The target was the exodeoxyribonuclease 7 small subunit from Lachnospiraceae.

Target sequence: MQKKQRNKPAEKESGEKKPSIEENLANIESVIARLEEPQTTLEEAFILYEEGIKLVKQASESISHVERQMEILSGDIDNE

Starting minibinder sequence: SSSRLRLRKARWRARAAEAAKRLDKLESKLSGKKAKPIKSLRDKLSVLASGGSADDIKRQADESQAAYNQ

Predicted complex (target, then binder):
């Protein structure tokens, strides 16, 4: 029961817990924007760096998965 | 189809490349301890933009340089 929300329309794609690649990139861009803030401290910069690394790794894995699916769809399976 | 997915992929890589350029500019304005984590994140974004792991990209660049030098 995952909808007790009449005013929350944005329950879009589900089943997968990870964000879309576009959302992942937007999160990376947000981390960069915070690093660009002149008031960001050294401690905050390391926290943001750790978050950014996790996001980049996640995006890399997601893009690699899509690339593998593209190779399958573009070649061998459709021809059989 | 696959051409639409290739266009989306190109956009993903372009966003990653732009993000890396933003960090490169930021790193050039900084000195001291803050520059190191920013450079590290920039390097990983550059790998993401080119579509490979950092190790794979470095290996390919080294091999291309050697072949070019003939």
């Amino acid at each position: 029961m995952q909808k007790k929300q009449r005013n929350k329309p944005a329950e879009k794609e589900s089943g997968e817990k990870k964000p879309s690649i576009e959302e992942n990139l937007a999160n990376i861009e947000s981390v960069i924007a915070r690093l660009e803030e002149p008031q960001t401290t050294l401690e905050e910069a390391f926290i943001l760096y750790e978050e950014g690394i996790k996001l980049v790794k996640q995006a890399s894995e997601s893009i690699s998965h899509v690339e593998r699916q593209m190779e399958i769809l573009s070649g061998d399976i459709d021809n059989e | 189809s696959s051409s639409r997915l290739r266009l989306r992929k190109a956009r993903w890589r372009a966003r990653a490349a732009e993000a890396a350029k933003r960090l490169d500019k930021l790193e050039s304005k900084l000195s001291g301890k803050k520059a190191k984590p920013i450079k590290s994140l920039r390097d990983k974004l550059s790998v993401l933009a080119s579509g490979g792991s950092a190790d794979d990209i470095k290996r390919q660049a080294d091999e291309s340089q050697a072949a070019y030098n003939q």

All structures and binding outcomes here were predicted from computer models, not measured.

Round 1 made the replacements R15->I, L41->Q and G51->A in the starting binder. R15 had touched target L25 and formed a salt bridge with E29, L41 had rested on target G52 and I53, and G51 had grazed target E67. This binder was predicted to bind far more weakly than the start, which remained the current lead. It could not be placed reliably on the target, perhaps because it gave up both a charge pair and a nonpolar contact.

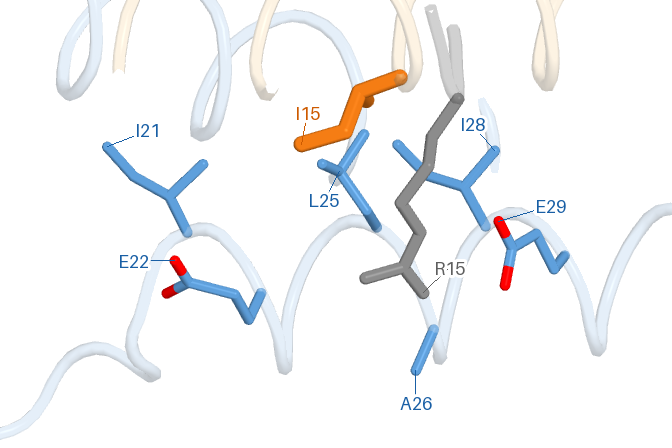
R15->I overlaid on the earlier pose, with the old side chain gray, the new one orange, and target residues including L25 and E29 blue. Each close-up shows one of several predicted models, with close polar atoms joined by dashes; the text follows the consensus of the predictions, so the two can differ.

Round 2 paired K9->G with R15->T, replacing the binder's salt-bridge partners for target E67 and E29. For this variant, binding was expected to be far weaker than the current lead's. No dependable arrangement emerged. Besides removing both charges, the replacements may have loosened the first helix, since glycine and threonine are poor helix formers.

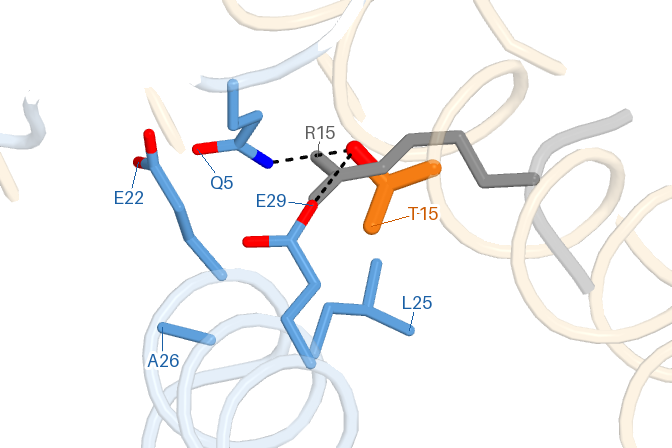
R15->T near target E22, L25 and E29.

Round 3 tried K9->L, W12->Y and S40->N. K9 had paired with target E67, and S40 had hydrogen-bonded to target Y49. W12 had covered target I21, L25, I63 and V66 while hydrogen-bonding to E22. With these in place, the target was predicted to be engaged about as well as by the current lead, which was kept. Y12 reached only target I21, E22 and L25, and both hydrogen bonds vanished, as did binder R8's salt bridge to target E22. L9 may have compensated by meeting the target's nonpolar I63, V66 and M70.

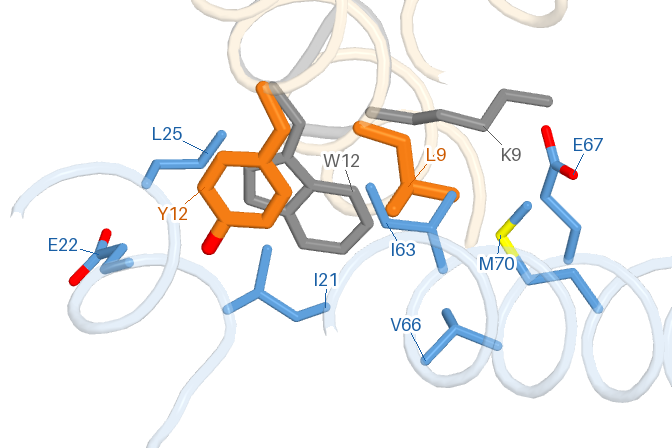
W12->Y and K9->L beside target I21, L25, I63, V66 and M70.

Round 4 brought K36->V, S40->G and K44->V to the second helix. K36 had lacked a steady partner, S40 had bonded to target Y49, and K44 had leaned on target I53. The variant was predicted to bind the target better and became the current lead. V36 met target F46, V44 spanned target I53 and V56, and G40 made little contact. Binder I57 also gained target V56 and S60. Valine probably suited this nonpolar face better than lysine, though no replacement was tested alone.

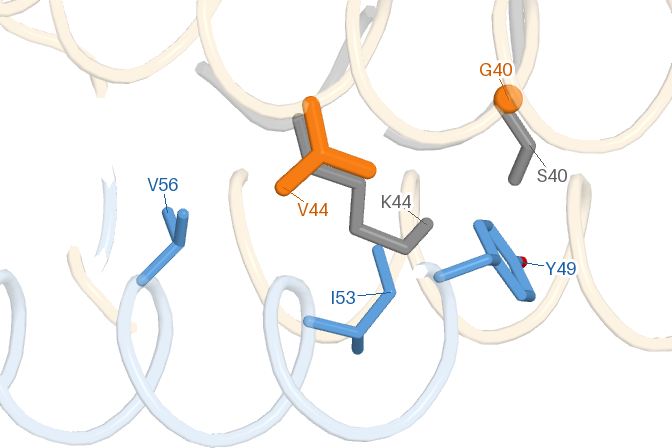
K44->V and S40->G with target Y49, I53 and V56.

Round 5 introduced W12->I, R22->K and A54->N. W12 had lain across target I21, E22, L25 and I63, R22 had touched target I32 and paired with E36, and A54 had met target S60 and E61. This binder was modelled as binding about as strongly as the current lead and was not adopted. I12 kept only target I21 and L25, and K22 lost the salt bridge. A new hydrogen bond from N54 to target S60 may have helped offset those losses.

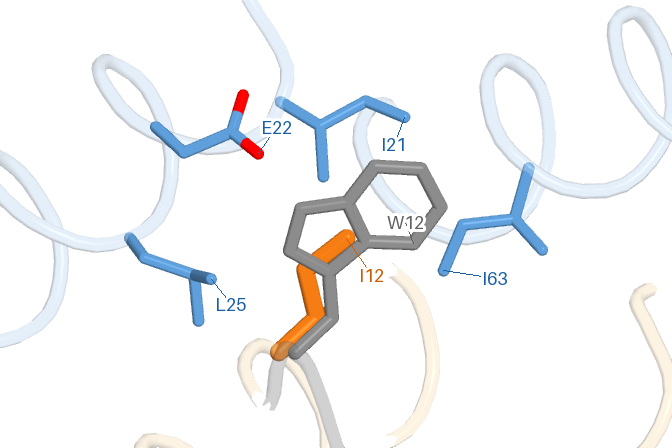
W12->I among target I21, E22, L25 and I63.

Round 6 combined K34->L, G40->I and S64->V. K34 had touched target L42 and hydrogen-bonded to the backbone of T40, while binder G40 and S64 had both sat by target Y49. Expected binding was weaker than the current lead's. L34 touched target L42 and A45, but its side chain could not donate a hydrogen bond, and I40 and V64 only skimmed target Y49. Binder K33 and P37 also lost contacts, suggesting a looser hold around the target's loop.

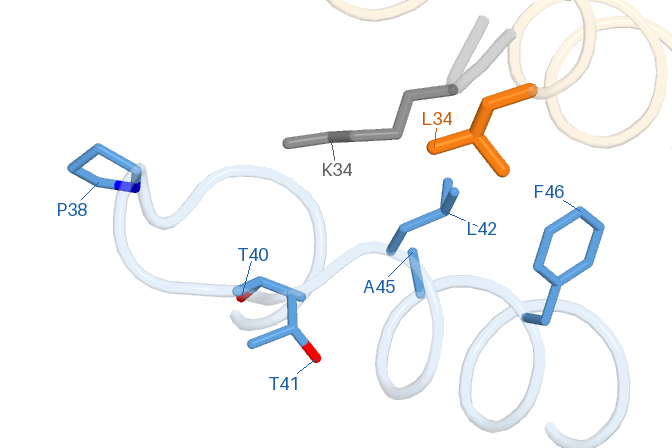
K34->L near target T40, L42 and A45.

Round 7 made W12->Y, R22->A and I57->V. W12 had hydrogen-bonded to target E22, R22 had paired with target E36, and I57 had contacted target V56, K57 and S60. With these replacements, predicted engagement was worse than with the current lead. Y12 kept the hydrogen bond but lost target I63, A22 scarcely reached the target, and V57 retained its partners. The lost salt bridge and smaller ring were therefore the likelier costs.

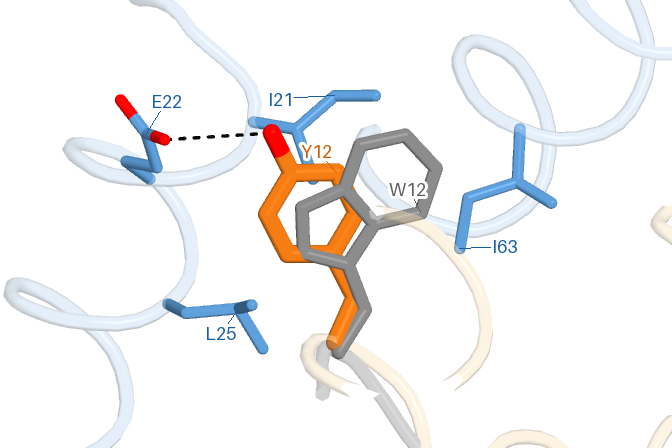
W12->Y with target I21, E22, L25 and I63.

Round 8 tested I38->V, L41->I and I57->E. I38 had touched target L35, L41 had covered target G52 and I53, and I57 had lain against target V56, K57 and S60. The variant was predicted to bind worse than the current lead. V38 kept its partner, but I41 shifted to target Y49, and E57 found no lasting contact despite the nearby target lysine. Position 57 seemed to need nonpolar character, and isoleucine's branching near the backbone may have fitted position 41 poorly.

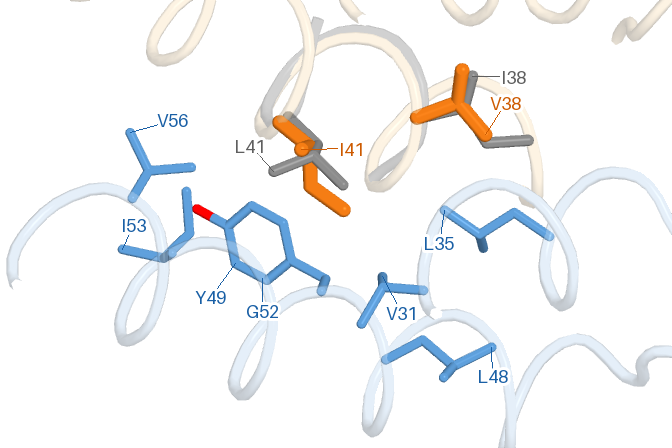
L41->I and I38->V near target L35, Y49, G52 and I53.

Round 9 joined W12->Y to A54->S. W12 had held its hydrogen bond to target E22, and A54 had sat against target S60 and E61. This binder was computed to bind more weakly than the current lead. S54 hydrogen-bonded to target S60, but Y12 lost target E22, binder L41 lost target I53, and binder Q65 lost a backbone hydrogen bond with target Y49. The new polar contact apparently did not repay these losses.

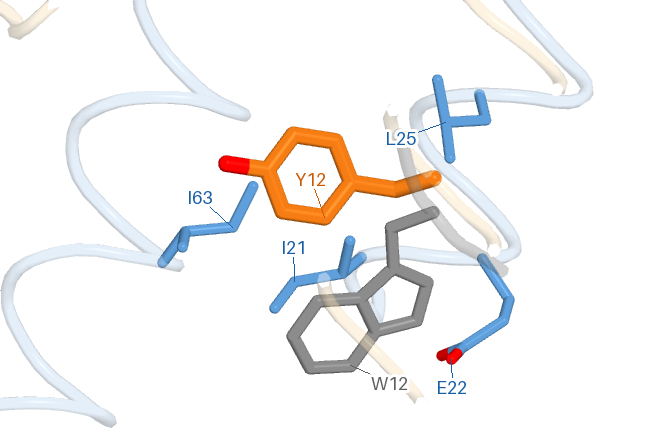
W12->Y beside target I21, E22, L25 and I63.

Round 10 made R15->E, L41->Q and L45->W. R15 had paired with target E29, L41 had covered target G52 and I53, and L45 had touched target I28 and V56. Binding was expected to be far weaker than the current lead's, and the model gave no trustworthy placement. Each replacement carried a plausible penalty: an acid facing an acid, an amide on a nonpolar patch, and a bulky ring in a leucine's space.

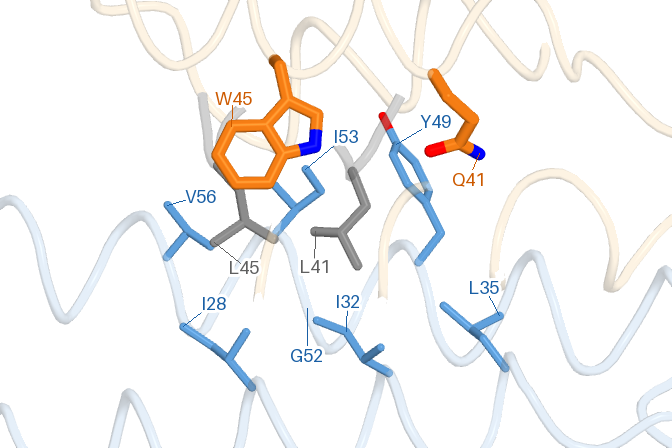
L41->Q and L45->W overlaid on the earlier pose, near target I28, G52, I53 and V56.

Round 11 tried R15->F, R22->L and K34->H. The old residues had made polar links to target E29, E36 and the T40 backbone, respectively. With these in place, modelled engagement was far worse than with the current lead. The binder's position was too uncertain to read contacts from, but those long, positively charged side chains may have been keeping it aligned.

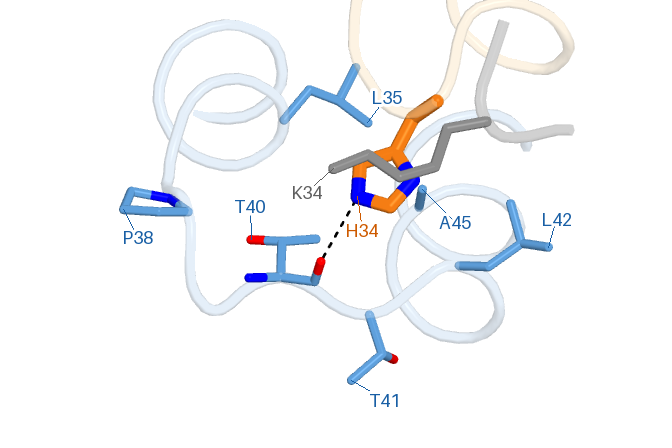
K34->H near target T40, L42 and A45.

Round 12 introduced R15->M, L23->W and G40->F. R15 had met target L25 and E29, L23 had touched target I32, and G40 had brushed target Y49 and I53. The variant was predicted to bind far worse than the current lead and had no convincing docked structure. Methionine could not preserve the salt bridge, and the added rings may have crowded the interface.

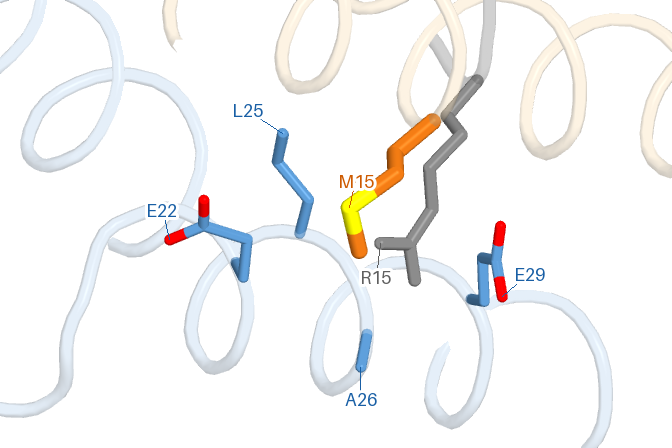
R15->M beside target E22, L25, A26 and E29.

Round 13 combined K9->I, K33->R and L45->S. K9 had paired with target E67, K33 had touched target L42, and L45 had spanned target I28 and V56. This binder was predicted to bind far more weakly than the current lead. It sat differently, with I9 on target E67 and M70 and neither R33 nor S45 in steady contact. Losing a central leucine that reached both target helices was a plausible cause.

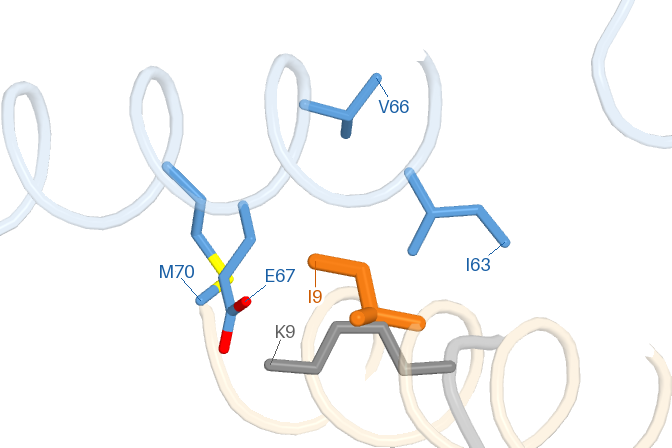
K9->I near target I63, V66, E67 and M70.

Round 14 paired K9->I with I57->V. K9 had formed its salt bridge to target E67, and I57 had contacted target V56, K57 and S60. Expected binding was stronger than the current lead's, so both replacements were carried forward. V57 kept the same partners, I9 lay against target V66, E67 and M70, and binder S2 and R6 also reached M70. Broader nonpolar packing probably helped, which suggested that the other replacements had caused the drop in round 13.

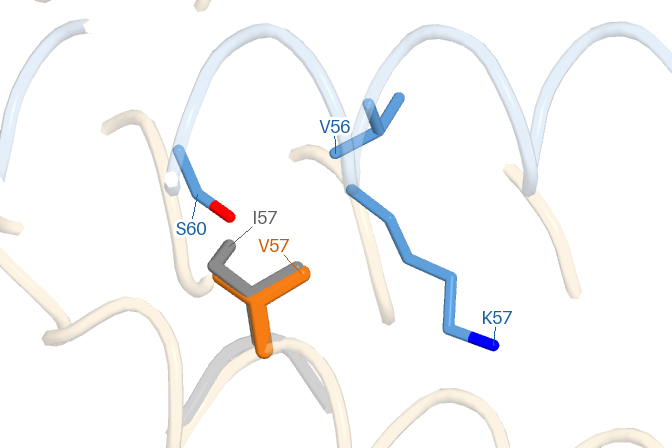
I57->V with target V56, K57 and S60.

Round 15 tested W12->F, R13->K and R22->M. W12 had hydrogen-bonded to target E22, while R13 and R22 had formed salt bridges with target E67 and E36. With these in place, the target was predicted to be engaged worse than by the current lead. F12 touched target I21, L25, A59 and I63 without a hydrogen bond, and K13 and M22 made only glancing contact. The lost polar links likely outweighed any new packing.

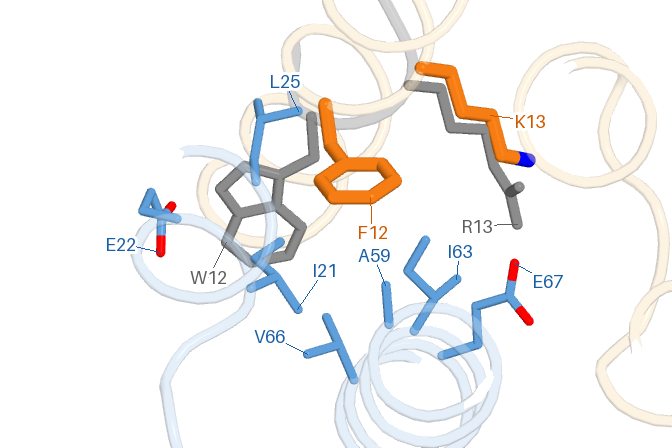
W12->F and R13->K near target I21, E22, L25, I63 and E67.

Round 16 made R8->E, P37->I and Y68->V. R8 had paired with target E22, and P37 had touched target A45, F46 and Y49. Y68 had met target F46 and Y49 and hydrogen-bonded to E50. The variant was predicted to bind better and became the current lead. I37 and V68 kept the nonpolar contacts, and binder I9, K34 and L41 gained target I63, A45 and Y49, respectively. Yet the hydrogen bond disappeared and E8 faced a like charge, so the contacts explained the gain only partly. Removing proline may have steadied the second helix.

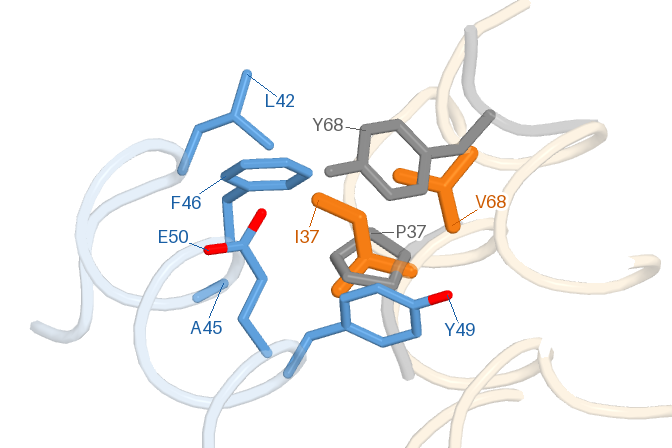
P37->I and Y68->V beside target A45, F46, Y49 and E50.

Round 17 tried L23->V, L41->T and V57->D. L23 had touched target I32, L41 had covered target Y49, G52 and I53, and V57 had met target V56, K57 and S60. This binder was predicted to bind far more weakly than the current lead, and its placement was unresolved. Shorter or more polar side chains probably left the target's nonpolar face poorly covered.

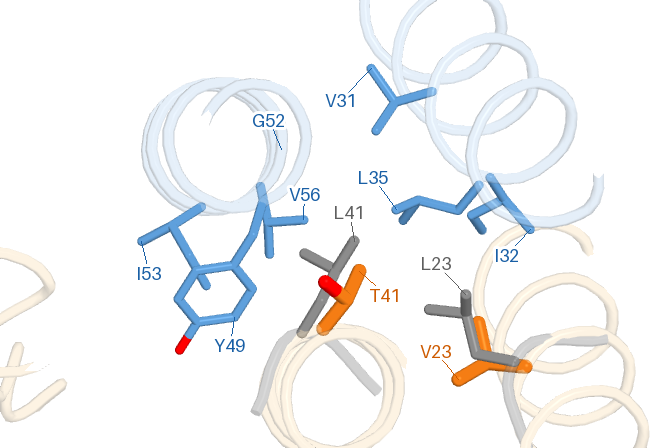
L41->T and L23->V near target I32, Y49, G52 and I53.

The best design came from round 16 and was predicted to bind far better than the start. It carried R8->E, K9->I, K36->V, P37->I, S40->G, K44->V, I57->V and Y68->V.

Final sequence: SSSRLRLEIARWRARAAEAAKRLDKLESKLSGKKAVIIKGLRDVLSVLASGGSADDVKRQADESQAAVNQ

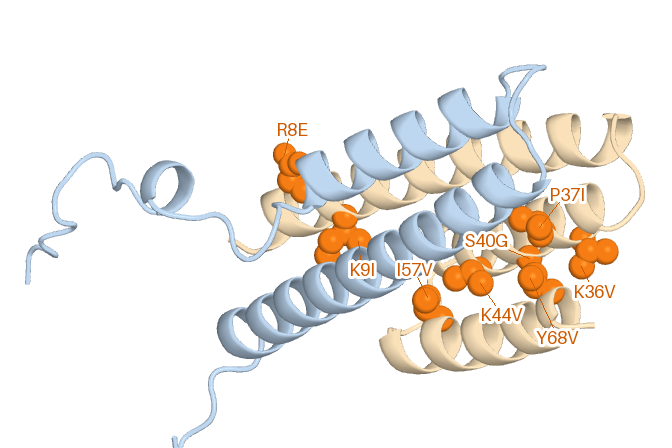
The final complex, with the target pale blue, the binder pale orange and side chains that differ from the start as orange spheres.

Because replacements always came in groups, the preference at each position remained an inference. Overall, the predictions favored aliphatic binder side chains on the target's nonpolar face: L41 and L45 at the centre, I9 by target V66 and M70, I37 and V68 by target F46 and Y49, and V44 and V57 by target V56. At binder position 12 they favored tryptophan, which combined broad packing with a hydrogen bond, although some variants with smaller residues held level.

Along the edge, they favored binder R13, R15 and R22 opposite target E67, E29 and E36, and binder K34 by the backbone of target T40. The salt bridge from binder position 8 was dispensable. The changes to avoid were polar residues at binder positions 41 and 45, acids at 57, bulky rings at 23 or 45, and especially the loss of R15, since every variant lacking it was predicted to bind far worse.